# Reshaping a nanobody against a gammaproteobacterial DNA-binding protein

A phenylalanine, set in a loop just beyond a helix, is the only aromatic residue in a largely helical site on this DNA-binding protein from Gammaproteobacteria. Around it lie aliphatic side chains and many charged ones. The binder is a 113-residue nanobody, numbered sequentially rather than by an antibody scheme.

Target sequence: MDHLQAHQYFLNKPEATVSQPFGEGVDVYKVKGKMFATLALGKDMGGENSNIWRINLKCDPDEAQALRDIFSSVLPGYHMNKRLWNTVLLDGSIPQGEIERMIDNSYLLVVKKMPKKAQTSLLYQLH

Starting nanobody: EVQLVESGGGVVQPGGSLRLSCVASRIIVSTHTMAWYRQTPGNQRDWLATILADGTLKYADSVKGRFTVSRDNAKNTVYLQMNSLRPEDTALYYCRDLNNKYWGQGTLVTVSS

Predicted starting complex, target first:
């Protein structure tokens, strides 16, 4: 999955919006005002991860650690709560289907904290 | 309602082999990322091996070369073949579907003389 595919996949989520609240260079994706993903070109990350597109995704802490153990390109959330967020490098090392699952899980974690009426509407649109 | 049932644990001598099974219900294992973990008393669960939906295999360094993860899609079952077992491999072994927060109840492996 490349950064253009990731962008499209985020925006295909029900009621997803994109903005740049931190300035240019970081796209932030929200559903009903709640952030579920970011997309940025990696600069100043230190070391060999510079100039690689990255996404930040919300994740259960237990699963976040599991994904970091399995994939070298899954890192603690960059400029995010490292317990609740992962950074995923879009370096081609992770199968597209696995990145899509991580995105789906991030979106669902955000939706599940909403009032039931909002959850029902969004989950219906997902099918 | 997802259920993962591990079996195949037991007592084995050092150098021996065991094959663990994880039978899944309410999911199709071939479309999920399935993983094996183990836990010793008083410690966190350690990741061992993963089979991705596309069949890609990943292993922790501590078991690489000794353990093999596989699946049988017709039986909706994931396997862990454990060879060259050591006393340090004594633990409760768990199967996990990474897309769900559900764990099986575990199967005990004891490696002792």
């Amino acid at each position: 999955m490349d950064h253009l595919q990731a962008h499209q996949y985020f925006l295909n989520k029900p009621e997803a919006t994109v903005s740049q609240p931190f300035g240019e260079g970081v796209d932030v994706y929200k559903v009903k005002g709640k952030m579920f993903a970011t997309l940025a070109l990696g600069k100043d990350m230190g070391g060999e991860n510079s100039n690689i597109w990255r996404i930040n995704l919300k994740c259960d802490p237990d699963e976040a650690q599991a994904l970091r153990d399995i994939f070298s390109s899954v890192l603690p959330g960059y400029h995010m709560n490292k317990r609740l967020w992962n950074t995923v490098l879009l370096d081609g090392s992770i199968p597209q289907g696995e990145i899509e699952r991580m995105i789906d899980n991030s979106y669902l974690l955000v939706v599940k904290k909403m009032p039931k009426k909002a959850q029902t509407s969004l989950l219906y649109q997902l099918h | 309602e997802v259920q993962l049932v591990e079996s195949g644990g037991g007592v084995v001598q050092p150098g021996g082999s065991l094959r663990l099974s994880c039978v899944a219900s309410r999911i199709i294992v071939s479309t999920h990322t399935m993983a094996w973990y183990r836990q010793t008393p008083g410690n966190q669960r350690d990741w061992l091996a993963t089979i991705l939906a596309d069949g890609t295999l990943k292993y922790a360094d501590s078991v690489k070369g000794r353990f093999t993860v596989s699946r049988d899609n017709a039986k909706n079952t994931v396997y862990l073949q454990m060879n060259s077992l050591r006393p340090e491999d004594t633990a409760l072994y768990y199967c996990r579907d990474l897309n769900n927060k559900y764990w099986g109840q575990g199967t005990l492996v004891t490696v002792s003389s």

All structures, and the effect of every mutation, are computed predictions rather than measurements. Each step mutates the best design so far, called the parent, and is compared with it.

## 1. Positions 100 and 101

Two mutations in the binder's CDR3 come first: asparagine 100 to leucine and lysine 101 to threonine. Asn100 has no steady contact, while Lys101 forms a salt bridge with target Asp60. Predicted binding is weaker, and the starting design remains the parent. The variant has no reliable pose, perhaps because a charge pair is lost.

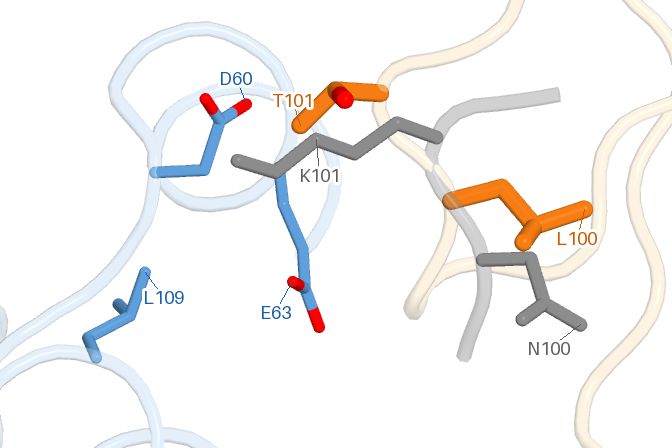
Asparagine 100 to leucine and lysine 101 to threonine near target Asp60, Glu63 and Leu109, with old side chains gray, new ones orange and target residues blue. Throughout, dashed lines are the polar contacts of just the one model drawn; the discussion ignores those that don't recur across predictions.

## 2. Positions 58, 100 and 101

The same two mutations are joined by lysine 58 to tyrosine in CDR2, where the lysine lies against target Ile70 and Phe71. The modelled interface improves, and all three are carried forward. Tyr58 keeps both partners, the pose shifts, and binder Arg96 pairs with target Asp60. Only the tyrosine distinguishes this variant from step 1, and its ring probably suits the hydrophobic patch better than a charged chain.

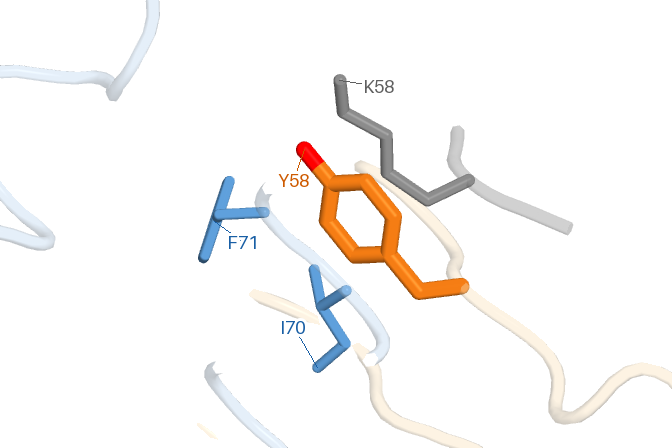
Lysine 58 to tyrosine beside target Ile70 and Phe71.

## 3. Position 58

Mutating tyrosine 58 to asparagine removes the ring from target Ile70 and Phe71. Predicted binding is far weaker, so the parent stands. No convincing pose emerges; a short polar amide presumably covers these nonpolar residues poorly.

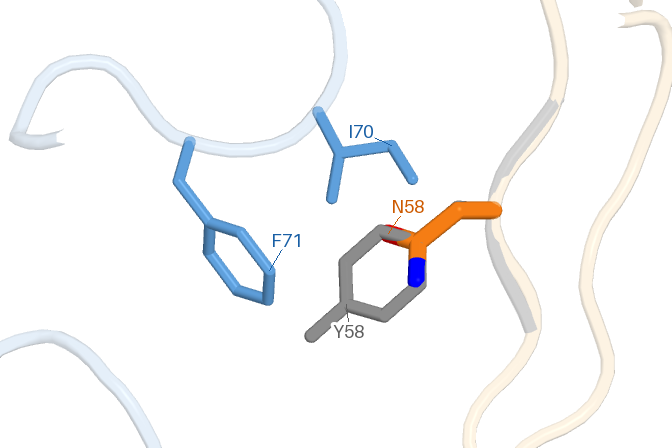
Tyrosine 58 to asparagine, overlaid on the parent's pose, with target Ile70 and Phe71.

## 4. Position 98

The mutation is leucine 98 to glycine in CDR3. The leucine rests against target Glu63 and Arg101, and its backbone hydrogen-bonds to target Arg101 and Asn105. The modelled interface deteriorates sharply, and leucine stays. The variant's placement is uncertain, but glycine likely both removes packing and loosens the backbone that makes those bonds.

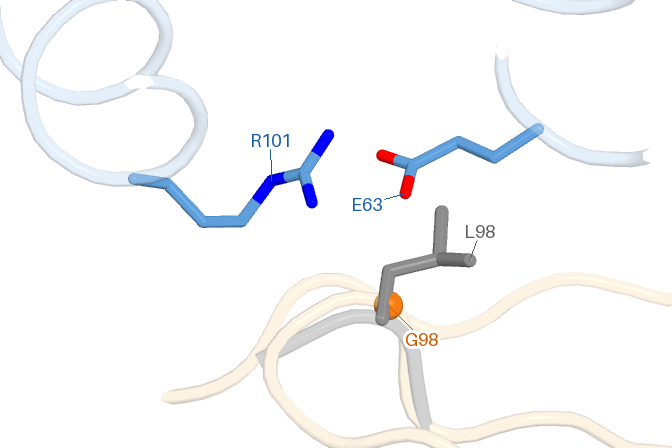
Leucine 98 to glycine, overlaid on the parent's pose, with target Glu63 and Arg101.

## 5. Positions 58 and 99

Tyrosine 58 to aspartate changes the partner of target Ile70 and Phe71, while asparagine 99 to tyrosine changes a CDR3 residue touching target Arg101. The pair is rejected, with much weaker predicted binding and no dependable pose. A charge on the hydrophobic patch is a plausible cause, though the two effects cannot be separated.

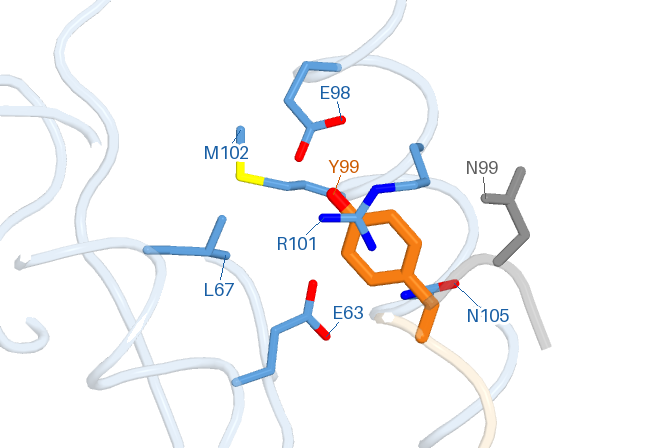
Asparagine 99 to tyrosine, overlaid on the parent's pose, near target Glu98, Arg101 and Asn105.

## 6. Positions 33 and 58

Threonine 33 to asparagine alters a CDR1 residue that hydrogen-bonds to target Glu98 and touches target Arg101. It comes with tyrosine 58 to phenylalanine, beside target Ile70 and Phe71. The modelled interface deteriorates greatly, and neither is kept. Without a reliable pose, the fault could lie with asparagine's geometry, the missing tyrosine hydroxyl, or both.

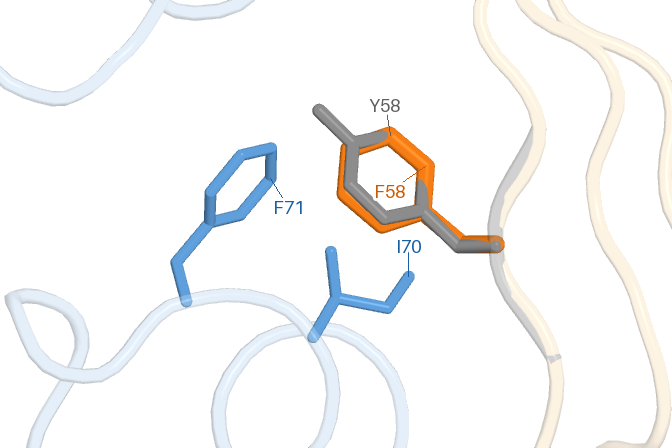
Tyrosine 58 to phenylalanine, overlaid on the parent's pose, with target Ile70 and Phe71.

## 7. Positions 33 and 96

Threonine 33 to asparagine, facing target Glu98 and Arg101, is now paired with arginine 96 to glycine, which removes CDR3's salt bridge to target Asp60. Predicted binding is again far weaker, leaving the parent unchanged. The complex is poorly defined, possibly because two polar anchors are disturbed together.

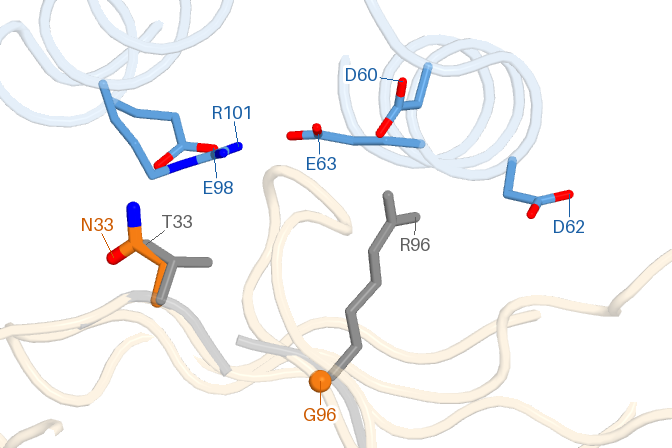
Threonine 33 to asparagine and arginine 96 to glycine, overlaid on the parent's pose, near target Asp60, Asp62, Glu98 and Arg101.

## 8. Position 101

Threonine 101 to tyrosine enlarges a binder residue that only grazes target Asp60, Asn105 and Lys112. Predicted binding is stronger, making this the new parent. Tyr101 contacts target Asp60, Glu63, Asn105 and Leu109, with hydrogen bonds to Glu63 and Asn105. Its reach probably fills space that threonine leaves open in this parent.

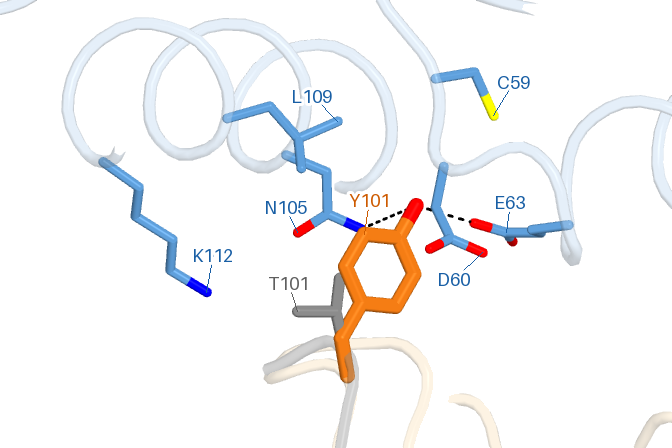
Threonine 101 to tyrosine among target Asp60, Glu63, Asn105 and Leu109.

## 9. Positions 56 and 101

Threonine 56 to serine, at a CDR2 position without steady contact, accompanies tyrosine 101 to leucine, which replaces the ring just introduced. The modelled interface improves, and both are retained. Ser56 stays clear of the target, Leu101 lies against target Asn105 and Leu109, and binder Leu98 regains a contact with target Arg101 lost in step 8. Tyrosine's hydrogen bonds thus appear dispensable, although neither mutation is isolated.

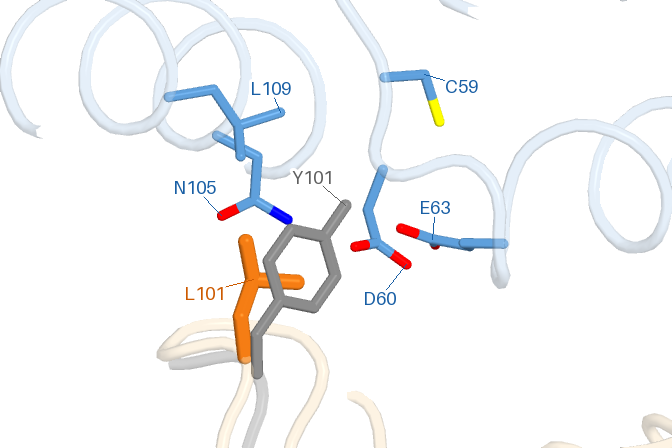
Tyrosine 101 to leucine near target Glu63, Asn105 and Leu109.

## 10. Positions 57 and 101

The mutations are leucine 57 to threonine, at a CDR2 position with no lasting contact, and leucine 101 to threonine, next to target Asn105 and Leu109. Weaker predicted binding leaves the parent in place. Thr57 finds no partner and Thr101 merely brushes target Asn105 and Lys112, suggesting a cost in packing.

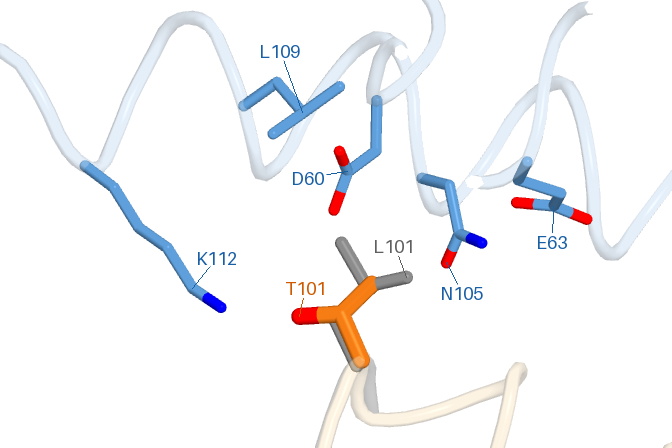
Leucine 101 to threonine near target Asn105, Leu109 and Lys112.

## 11. Positions 52, 58 and 98

Leucine 52 to phenylalanine in CDR2, tyrosine 58 to asparagine and leucine 98 to valine are combined. The old residues touch target Glu98, Ile70, and Glu63 with Arg101, respectively. The modelled interface deteriorates severely, and the set is discarded. No trustworthy pose results. Asn58, already harmful alone in step 3, may be explanation enough.

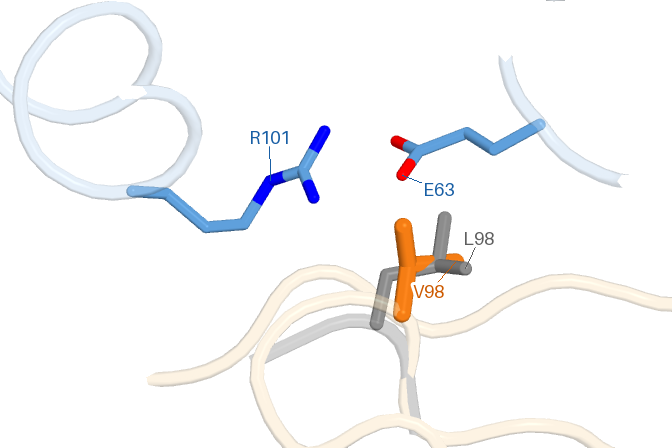
Leucine 98 to valine, overlaid on the parent's pose, with target Glu63 and Arg101.

## 12. Positions 33, 58 and 98

Threonine 33 to isoleucine removes a hydroxyl from a residue hydrogen-bonded to target Glu98 and Arg101. Tyrosine 58 to tryptophan adds bulk at target Ile70, as does leucine 98 to phenylalanine at target Glu63 and Arg101. Predicted binding is much weaker, and the parent holds. Lost hydrogen bonds or crowding could be responsible, but the pose is too uncertain to say.

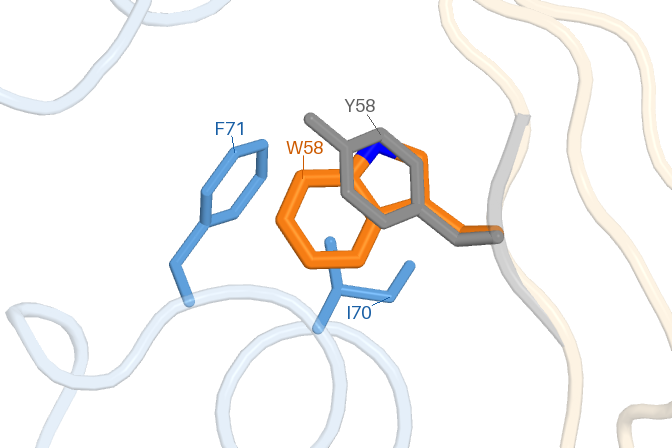
Tyrosine 58 to tryptophan, overlaid on the parent's pose, with target Ile70 and Phe71.

## 13. Position 101

Leucine 101 to serine shortens the side chain facing target Asn105 and Leu109. The modelled interface deteriorates, so leucine remains. Ser101 hydrogen-bonds to target Asp60 and binder Arg96 pairs with target Asp62, but framework residues Tyr37 and Trp103 lose contacts with Asp62. The new polar links apparently fail to compensate.

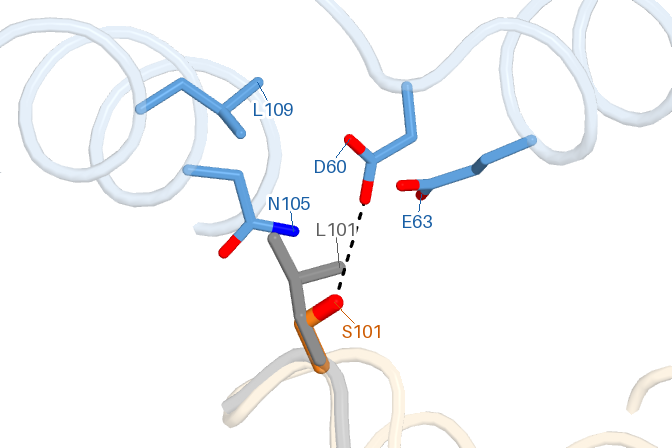
Leucine 101 to serine near target Asp60, Asn105 and Leu109.

## 14. Positions 98 and 101

Leucine 98 to valine, against target Glu63 and Arg101, is combined with leucine 101 to phenylalanine, against target Asn105 and Leu109. Predicted binding is far weaker, and both are dropped. In a shifted pose, Val98 lacks the backbone hydrogen bonds, Phe101 meets target Asp60, Asp62 and Glu63, and binder Thr33 loses its bond to target Glu98. Together the mutations seem to dislodge CDR3 from the target helix.

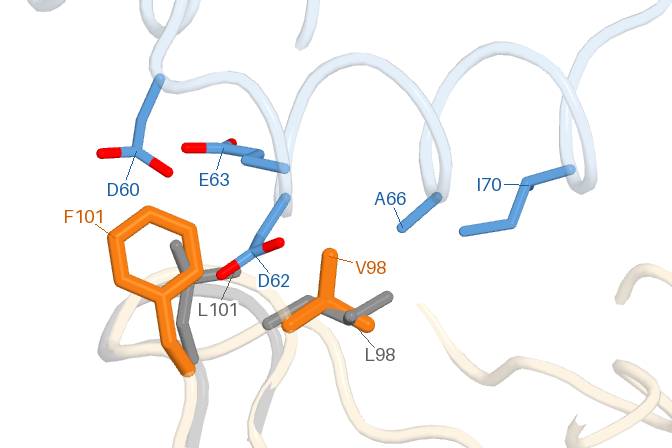
Leucine 98 to valine and leucine 101 to phenylalanine, with the parent overlaid on the new pose, near target Asp60, Asp62, Glu63 and Ala66.

## 15. Position 101

Leucine 101 to threonine is made alone, at the contact with target Asn105 and Leu109. Predicted binding is weaker, and the parent is kept. Thr101 hydrogen-bonds to target Lys112, apparently a poor exchange for leucine's packing. This mutation could therefore account for step 10.

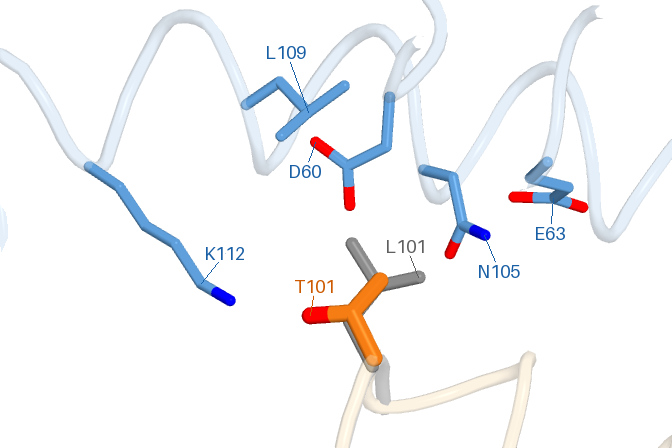
Leucine 101 to threonine with target Asn105, Leu109 and Lys112.

## 16. Positions 50 and 101

Leucine 101 to threonine, again at target Asn105 and Leu109, is joined by threonine 50 to valine in CDR2, where the threonine scarcely reaches target Ile70. The modelled interface improves, and both pass to the new parent. Val50 settles against Ile70, and framework Trp47 gains a hydrogen bond to target Asp69. Thr101 now touches target Asp60 and Leu109 and hydrogen-bonds to Asn105. Comparison with step 15 credits the valine: exchanging a hydroxyl for a methyl probably suits Ile70 and reseats the binder.

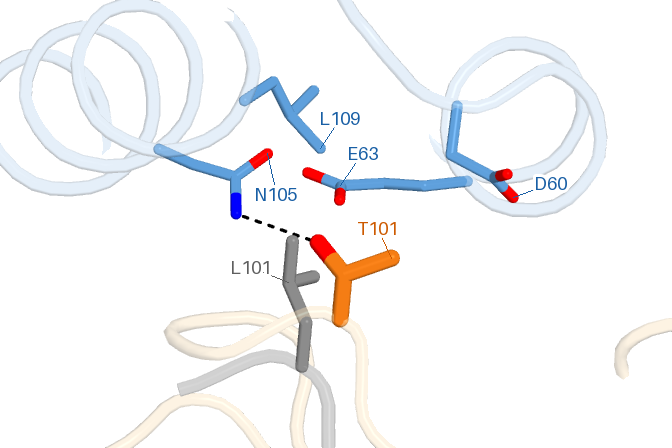
Leucine 101 to threonine among target Asp60, Glu63, Asn105 and Leu109.

## 17. Positions 58 and 96

Tyrosine 58 to leucine, at target Ile70 and Phe71, accompanies arginine 96 to proline, at the salt bridge with target Asp60. The modelled interface deteriorates drastically, and the parent stays. The pose moves, Leu58 retains only Phe71, and Pro96 has no steady partner. Weakening two separate anchors is the likely cause, with their shares unknown.

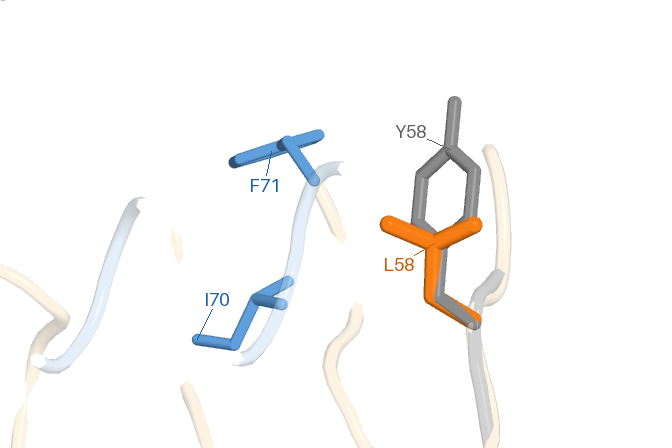
Tyrosine 58 to leucine, with the parent overlaid on the new pose, beside target Ile70 and Phe71.

## What the target favors

The best design comes from step 16 and differs from the start by Val50, Ser56, Tyr58, Leu100 and Thr101. Its predicted binding is far stronger, and its interface is modelled with confidence.

Final nanobody: EVQLVESGGGVVQPGGSLRLSCVASRIIVSTHTMAWYRQTPGNQRDWLAVILADGSLYYADSVKGRFTVSRDNAKNTVYLQMNSLRPEDTALYYCRDLNLTYWGQGTLVTVSS

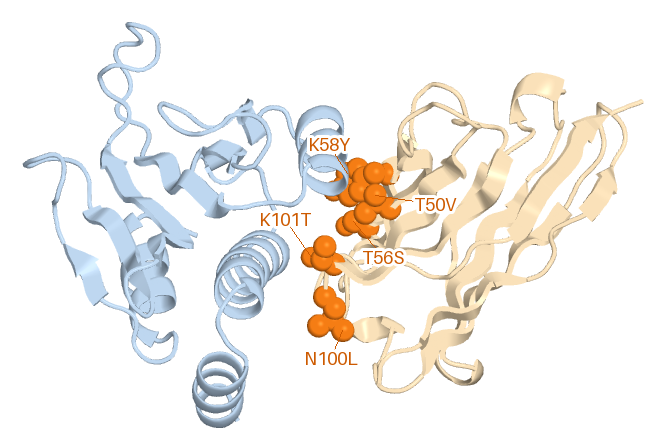
The final complex, with the target pale blue, the binder pale orange and side chains that differ from the start as orange spheres.

The predictions favor hydrophobic cover for target Ile70 and Phe71, supplied by binder Tyr58 with Val50 and Trp47. They also favor Leu98, whose backbone, with that of binder Asn99, bonds to the target helix bearing Arg101 and Asn105. Among the polar contacts, binder Thr33 bonds to target Glu98 and Arg101, Arg96 pairs with target Asp60, and Tyr37 and Trp103 hold target Asp62. Thr33 and Arg96 look worth preserving, although neither is mutated alone.

Binder position 101 depends on context, but is best served by a side chain that reaches target Asn105 and Leu109. Tyrosine and leucine do so, as does threonine alongside Val50; leucine with Val50 is untested. The predictions argue against small polar residues at binder position 58, glycine at 98, and trading hydrophobic packing for an isolated hydrogen bond.